# Fitting a nanobody to a rhodanese-like domain

We begin with a nanobody of 125 residues, modelled with all three CDR loops against its target, a rhodanese-like domain-containing protein from Gammaproteobacteria.

Here is the target: MKIIGDDDVVFVDVREAGEITKNGKIRGAVHVPRGVLEFQIDPSSSMHNDVFSSGKKIIFYCASGGRSMLAAGVAAEMGLSDPVFLEGGFKAWEKAGGAIDRESE

And here is the starting binder: DVQLVESGGGLVQPGGSLRLSCAASGRTFSIFNMGWFRQAPGKEREFVVAINLFDKTKDAVSLEGRFTISRDNAKNTVYLQINSLRPEDTAVYYCASDRYVNLAASPNPDDYHYWGQGTLVTVSS

Here is the predicted structure of the unmutated complex.
């Protein structure tokens, strides 16, 4: 499969951990549950996730798009440059045949 | 600021070929759907072809495969190759881009947020 984004793009999965356990996640995605997103974006927070200070293009996703659309809005308000979300979420990724990381055995 | 600029239009003979370019700037375009539309005088804007982030393409069946989209992500440029040109292909051709990441390229112009100014292709009759 062709590598997405050749431009330092990263998917951020805002689903709950159980959804990832059940269905997997987009290959290479960073897991940031929606409930702690602001703490992981904030560079002064002890929960800060370096993905948000990496300079990479951030694509948020959830199961079907709703949570991640709102997550992208919050991220933009907090100063991230052009955050976007995946329409149709993980469901659309599966339908399109995208690469998925499943929990290791 | 997102900008799309089409070029390559002009006067061509029936049966000829033409390659249009769409130079994109203002964001990383490799992950968005890109599409070509056209509008003949007095007609509605018509879907021609689109490409998604996996380089999977969707084209208008009525155009019988004569229109091919491709992209060069390093140059942030999308191309439309038009073969076997016919007088009914005379139109202004528009490049369009989706605002969001969507894995299914849409034939509906209302689903595209960014548009170029268009480039005129005239096929002599």
């Amino acid at each position: 499969m062709k590598i997405i984004g050749d431009d330092d793009v990263v998917f951020v999965d805002v689903r709950e951990a159980g959804e990832i356990t059940k269905n997997g996640k987009i290959r290479g995605a960073v897991h940031v549950p929606r409930g702690v997103l602001e703490f992981q974006i904030d560079p002064s927070s002890s929960m800060h996730n370096d993905v948000f200070s990496s300079g990479k293009k951030i694509i948020f996703y959830c199961a079907s798009g709703g949570r991640s659309m709102l997550a992208a809005g919050v991220a933009a308000e907090m100063g991230l440059s052009d955050p976007v979300f995946l329409e149709g979420g993980f469901k659309a990724w599966e339908k399109a045949g995208g690469a998925i990381d499943r929990e290791s055995e | 600021d997102v900008q799309l600029v089409e070029s390559g239009g002009g006067l061509v003979q029936p049966g000829g070929s033409l390659r249009l370019s769409c130079a994109a700037s203002g964001r990383t375009f490799s992950i968005f759907n890109m599409g070509w539309f056209r509008q003949a005088p007095g007609k509605e804007r018509e879907f021609v072809v689109a490409i998604n982030l996996f380089d999977k393409t969707k084209d208008a069946v009525s155009l019988e495969g004569r229109f091919t989209i491709s992209r060069d992500n390093a140059k942030n440029t999308v191309y439309l190759q038009i073969n076997s040109l016919r007088p009914e292909d005379t139109a202004v051709y528009y490049c369009a881009s989706d605002r969001y990441v969507n894995l299914a390229a849409s034939p509906n112009p209302d689903d595209y947020h960014y548009w170029g100014q268009g480039t005129l292709v005239t096929v002599s009759s």

Numbering runs sequentially along each chain, without an antibody scheme. In CDR1, Ile31 rests on the target's strand residues Val9, Lys57 and Ile59, and Phe32 meets target Val84. Binder Arg27 forms a salt bridge with target Asp82, close to the like charge of Lys57. In CDR2, Phe54 lies against the target's Met1, Trp93 and Ala96, while Asp55 pairs with target Lys2. CDR3, from Tyr100 to Leu103, follows the target loop from Val84 to Glu87, makes backbone hydrogen bonds to it, and reaches the helix carrying Trp93.

Every structure and outcome here is computed, and none is confirmed by experiment. Each change is made on the best design so far, which we call the reference.

## 1. Phe32Glu

We modify the binder through Phe32Glu, and its predicted affinity falls sharply. Phenylalanine lies against target Val84, whereas the glutamate design cannot be placed with confidence. A carboxylate is probably a poor substitute for a ring beside that nonpolar side chain. We keep Phe32.

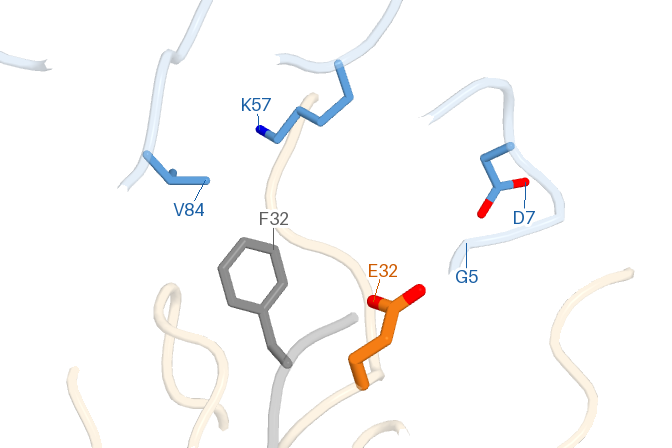
Phe32Glu laid onto the reference pose, with the old side chain gray, the new one orange, and target Gly5, Asp7, Lys57 and Val84 blue. In every panel, a dashed line is a polar contact in that particular model; the discussion ignores those that don't recur across predictions.

## 2. Ile31Arg

Per the model, binding after Ile31Arg drops far below the reference. Isoleucine covers the target's Val9, Lys57 and Ile59, and with arginine no reliable arrangement emerges. The likely trouble is a long, positive side chain set among two hydrophobic residues and a lysine.

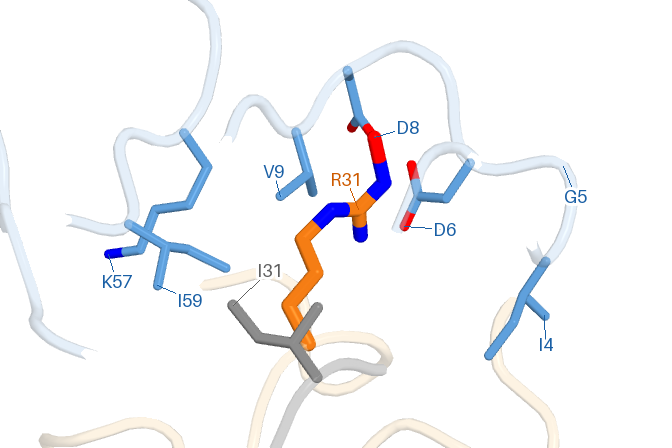
Ile31Arg, with target residues including Asp6, Val9, Lys57 and Ile59.

## 3. Arg99Leu

Carrying Arg99Leu, the nanobody is predicted to be a weaker binder than the reference. This CDR3 arginine has no consistent contact with the target, yet replacing it leaves the docking uncertain. The contacts do not explain the loss, and Arg99 stays.

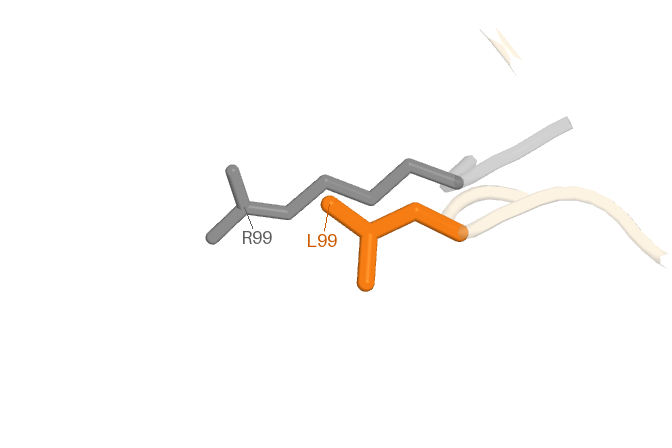
Arg99Leu, with no target residue near enough to draw.

## 4. Leu103Lys

The change is Leu103Lys, and computed affinity falls steeply. Leucine sits between target Leu86 and the helical residues Ala92, Trp93 and Ala96, while the lysine design finds no convincing pose. Burying an amino group there would presumably cost it its water without supplying a partner.

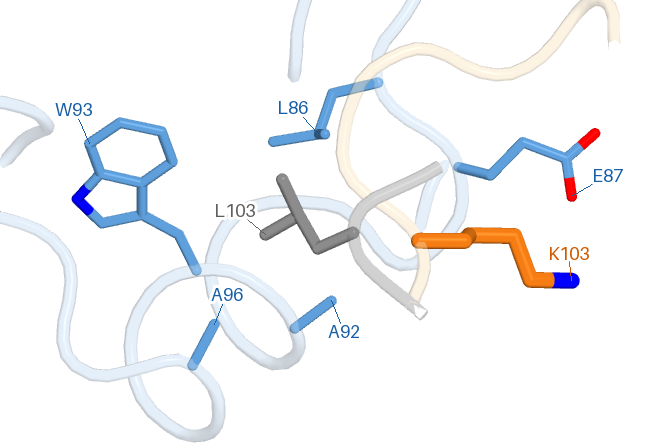
Leu103Lys laid onto the reference pose, beside target Leu86, Glu87, Ala92, Trp93 and Ala96.

## 5. Phe54Leu

Modelled binding after Phe54Leu moves strongly upward. Leucine keeps the ring's contacts with target Trp93 and Ala96, gives up Met1 and picks up Gly98. Its binder neighbour Leu53 now settles against Trp93 too. A smaller hydrophobic side chain may let CDR2 fit the helix more closely. This design becomes the reference.

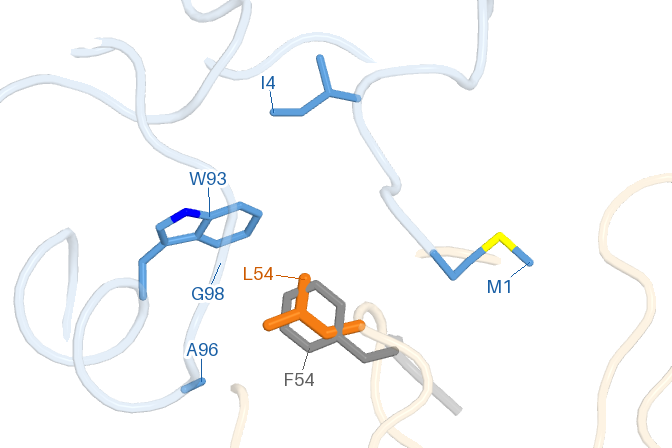
Phe54Leu, with target Met1, Ile4, Trp93, Ala96 and Gly98.

## 6. Val101Ile

With Val101Ile, the nanobody is expected to bind more weakly than the reference. Valine touches target Val84 and Leu86 and shares a backbone hydrogen bond with Glu87. Isoleucine keeps all of that and also reaches Ile59, so the contacts leave the loss unexplained. An added contact need not be an improvement.

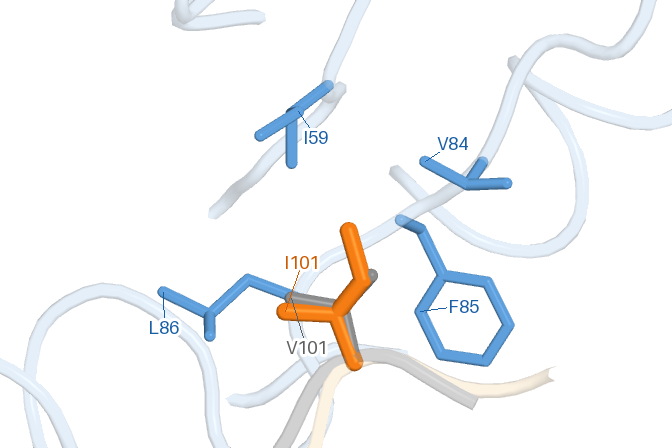
Val101Ile, with target Ile59, Val84, Phe85 and Leu86.

## 7. Leu54Thr

We make Leu54Thr, and predicted affinity falls a long way. Leucine lies over the target's Trp93, Ala96 and Gly98; with threonine, the binder's placement is in doubt. Both phenylalanine and leucine offer a substantial nonpolar surface, which short, polar threonine probably cannot supply. Leu54 stays.

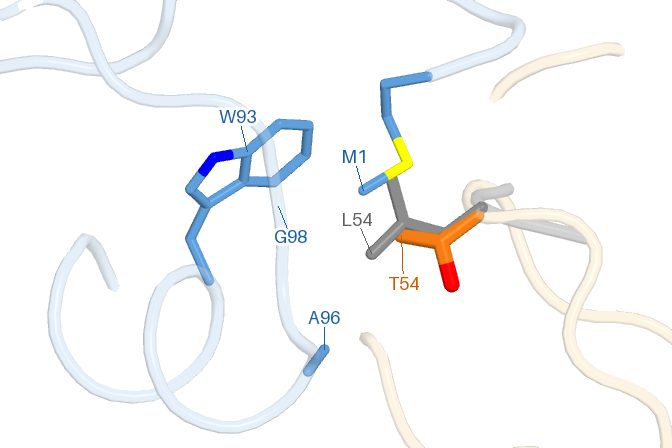
Leu54Thr, with target Met1, Trp93, Ala96 and Gly98.

## 8. Leu103Ile

Per the model, Leu103Ile moves binding downward. Isoleucine holds on to target Ala92, Trp93 and Ala96 but loses Leu86. Elsewhere, binder Leu54 parts from target Ala96, and binder Arg27 leaves both its salt bridge with Asp82 and its position near Lys57. Moving the branch closer to the backbone seems to shift how the whole binder sits.

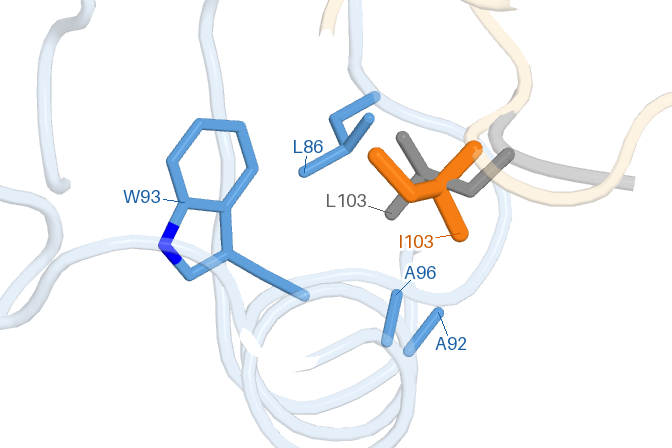
Leu103Ile, with target Leu86, Ala92, Trp93 and Ala96.

## 9. Leu53Val

Carrying Leu53Val, the design is predicted to bind far more weakly than the reference. Leucine leans on target Trp93, whereas valine meets target Ile3 instead. Both side chains are hydrophobic, so the inference is that reach matters here and valine is too short.

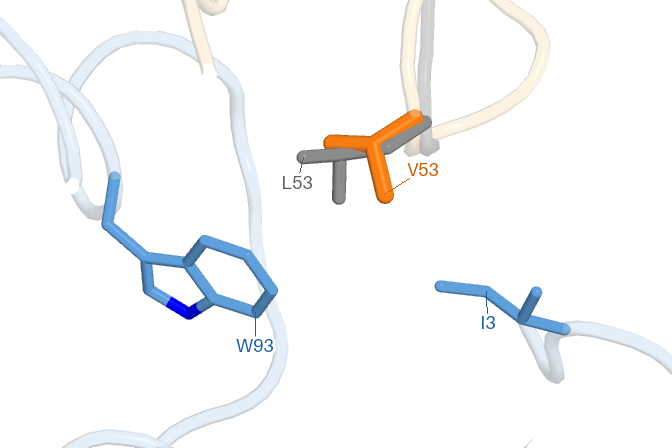
Leu53Val, with target Ile3 and Trp93.

## 10. Ile31Asp

The binder takes Ile31Asp, and its computed affinity drops heavily. In place of isoleucine's fit against target Val9, Lys57 and Ile59, we get no trustworthy pose. Aspartate could in principle pair with the lysine, but both charges have now fared badly, suggesting that this patch prefers hydrocarbon.

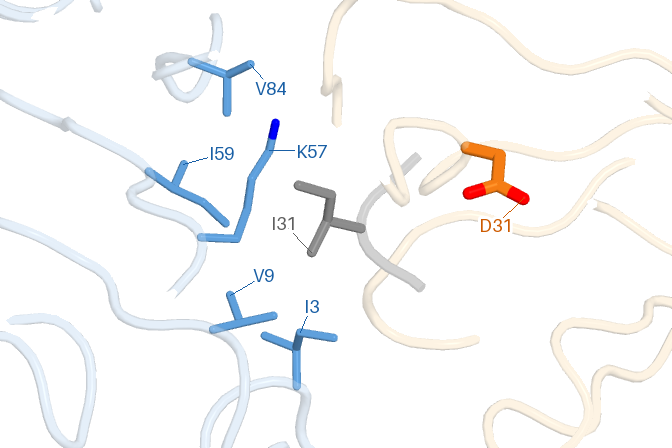
Ile31Asp laid onto the reference pose, near target Ile3, Val9, Lys57, Ile59 and Val84.

## 11. Leu53Arg

After Leu53Arg, modelled binding moves far below the reference. Leucine rests on target Trp93, and the arginine design has no dependable placement. Arginine has plenty of reach, but its charge probably suits this largely nonpolar surface poorly.

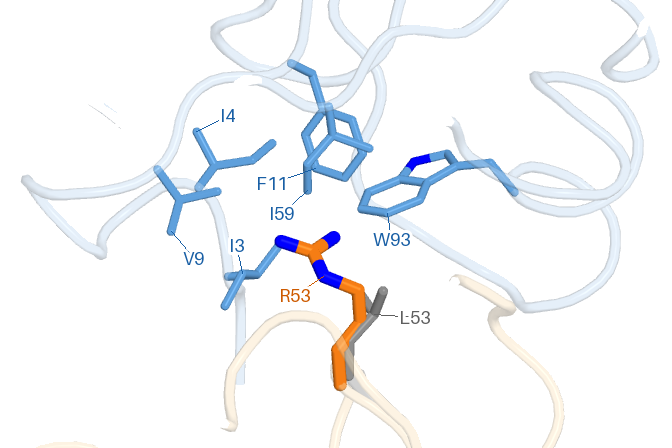
Leu53Arg laid onto the reference pose, with target residues including Ile4, Phe11, Ile59 and Trp93.

## 12. Ile31Tyr

With Ile31Tyr, the prediction is a much weaker binder. Tyrosine meets the same target residues as isoleucine, namely Val9, Lys57 and Ile59, so the contacts alone give no reason. Taken with arginine and aspartate, it suggests a site that wants something compact as well as nonpolar.

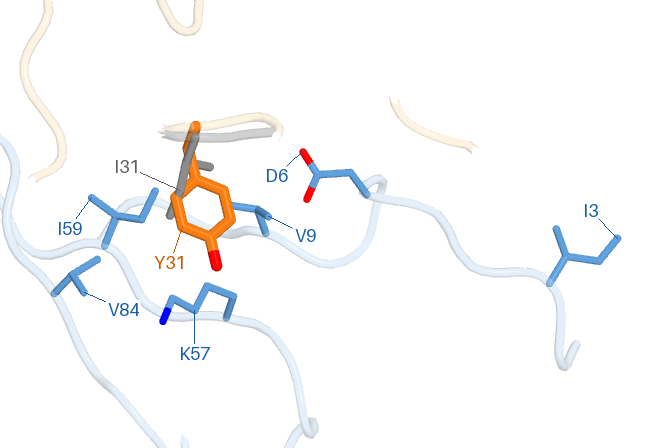
Ile31Tyr, with target residues including Val9, Lys57, Ile59 and Val84.

## 13. Leu53Met

We modify the binder through Leu53Met, and predicted affinity rises. The side chain trades target Trp93 for Ile4 and Phe11, while binder Leu103 loses its contact with target Leu86. Methionine is longer than valine, uncharged unlike arginine, and more flexible than leucine, which may let it settle into this hydrophobic spot. The new reference carries Leu53Met/Phe54Leu.

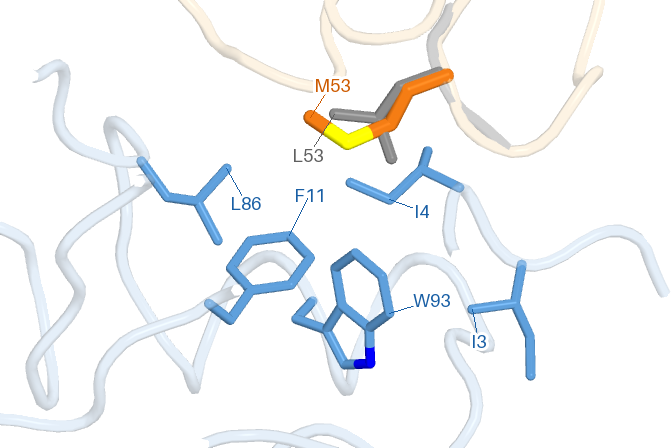
Leu53Met, with target Ile3, Ile4, Phe11, Leu86 and Trp93.

## 14. Val101Thr

Per the model, binding after Val101Thr moves sharply downward. Threonine keeps valine's contact with target Val84 and its backbone bond to Glu87, and adds a hydrogen bond to the backbone of Phe85. Next door, however, binder Asn102 loses the hydrogen bond it makes to Glu87 in the reference. The new bond perhaps cannot repay that loss and the cost of partly burying a hydroxyl.

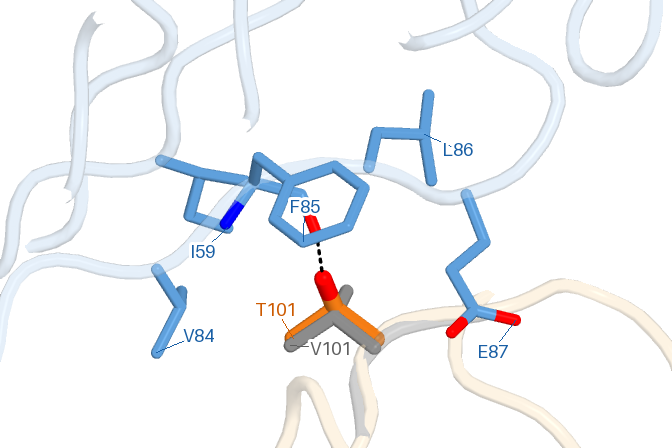
Val101Thr, with target Ile59 and Val84 through Glu87.

## 15. Phe32Tyr

Carrying Phe32Tyr, the nanobody is predicted to be a stronger binder than the reference. By now Phe32 has no stable target contact, and tyrosine only grazes the target's Lys57, Asp82 and Val84. Keeping the ring while adding a hydroxyl may suit this partly charged edge, though such light contacts cannot establish why. We carry Tyr32 forward.

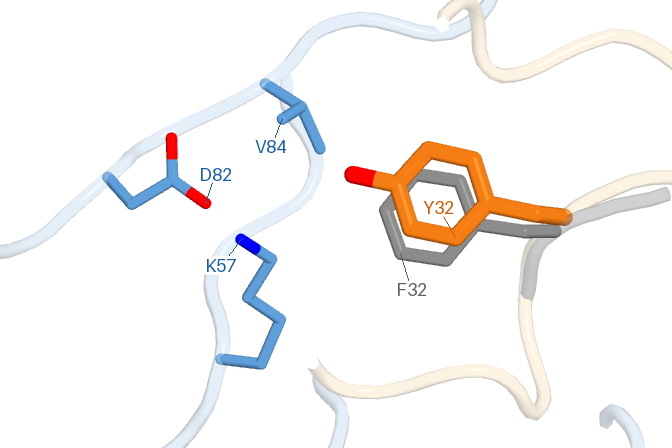
Phe32Tyr, with target Lys57, Asp82 and Val84.

## 16. Thr28Ser

The change is Thr28Ser, and computed affinity holds about steady. Threonine brushes the target's Asp6, Val9 and Lys57, while serine skims Ile4 and Gly5. Neither is firmly engaged, so the methyl group appears to matter little. The reference keeps Thr28.

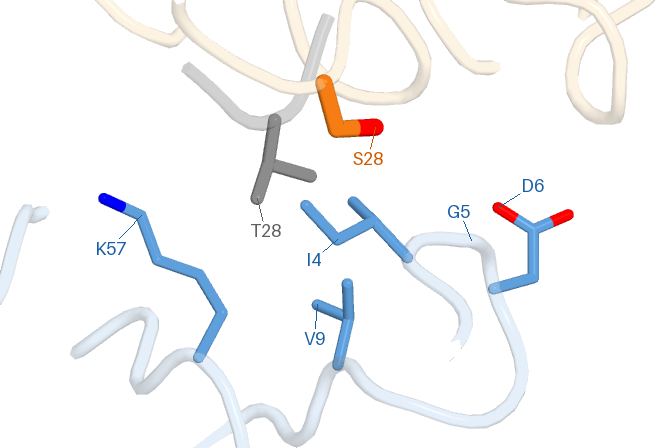
Thr28Ser, with target Ile4, Gly5, Asp6, Val9 and Lys57.

## 17. Asn102Thr

Modelled binding after Asn102Thr moves downward. Asparagine both rests against target Glu87 and hydrogen bonds to it. Threonine keeps the contact without the bond, plausibly because its hydroxyl has less reach. Binder Leu103 regains target Leu86, but apparently that does not compensate, and we keep Asn102.

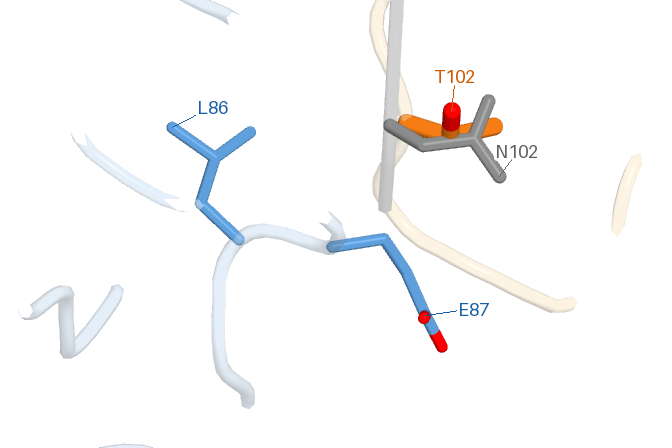
Asn102Thr, with target Leu86 and Glu87.

## What this target asks of a binder

The best design overall is design 15, with Phe32Tyr/Leu53Met/Phe54Leu. It is predicted to bind far better than the start, and its interface is modelled with confidence.

Here is its sequence: DVQLVESGGGLVQPGGSLRLSCAASGRTFSIYNMGWFRQAPGKEREFVVAINMLDKTKDAVSLEGRFTISRDNAKNTVYLQINSLRPEDTAVYYCASDRYVNLAASPNPDDYHYWGQGTLVTVSS

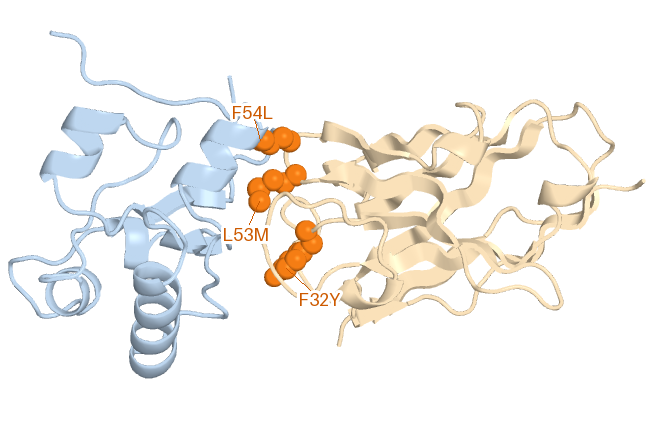
The whole final complex, with the target pale blue, the binder pale orange, and the side chains from Phe32Tyr/Leu53Met/Phe54Leu as orange spheres.

The predictions favor a hydrophobic core of closely fitted side chains. On the binder, that means compact Ile31 against the target's Val9, Lys57 and Ile59, flexible Met53 reaching target Ile4, and small Val101 on target Val84. Leucines at binder positions 54 and 103 cover the target helix around Trp93 and Ala96.

Around that core, they favor keeping the hydrogen bonds to target Glu87 from binder Asn102 and the Val101 backbone, with tyrosine at position 32 and, for unexplained reasons, arginine at 99. In the final model, binder Tyr100 also rests on target Glu87, Ser30 hydrogen bonds to target Asp6, and framework Asn73 bonds to the backbone of target Ile4, although no design tests those positions.

What the predictions would have us avoid is charge at binder positions 31, 32, 53 and 103, threonine at 54, 101 and 102, and the bulk of a ring at 31 or 54. Even conservative swaps, such as valine at 53 or isoleucine at 101 or 103, lower predicted binding, so on this surface a side chain seems to need a matching shape as well as a matching chemistry.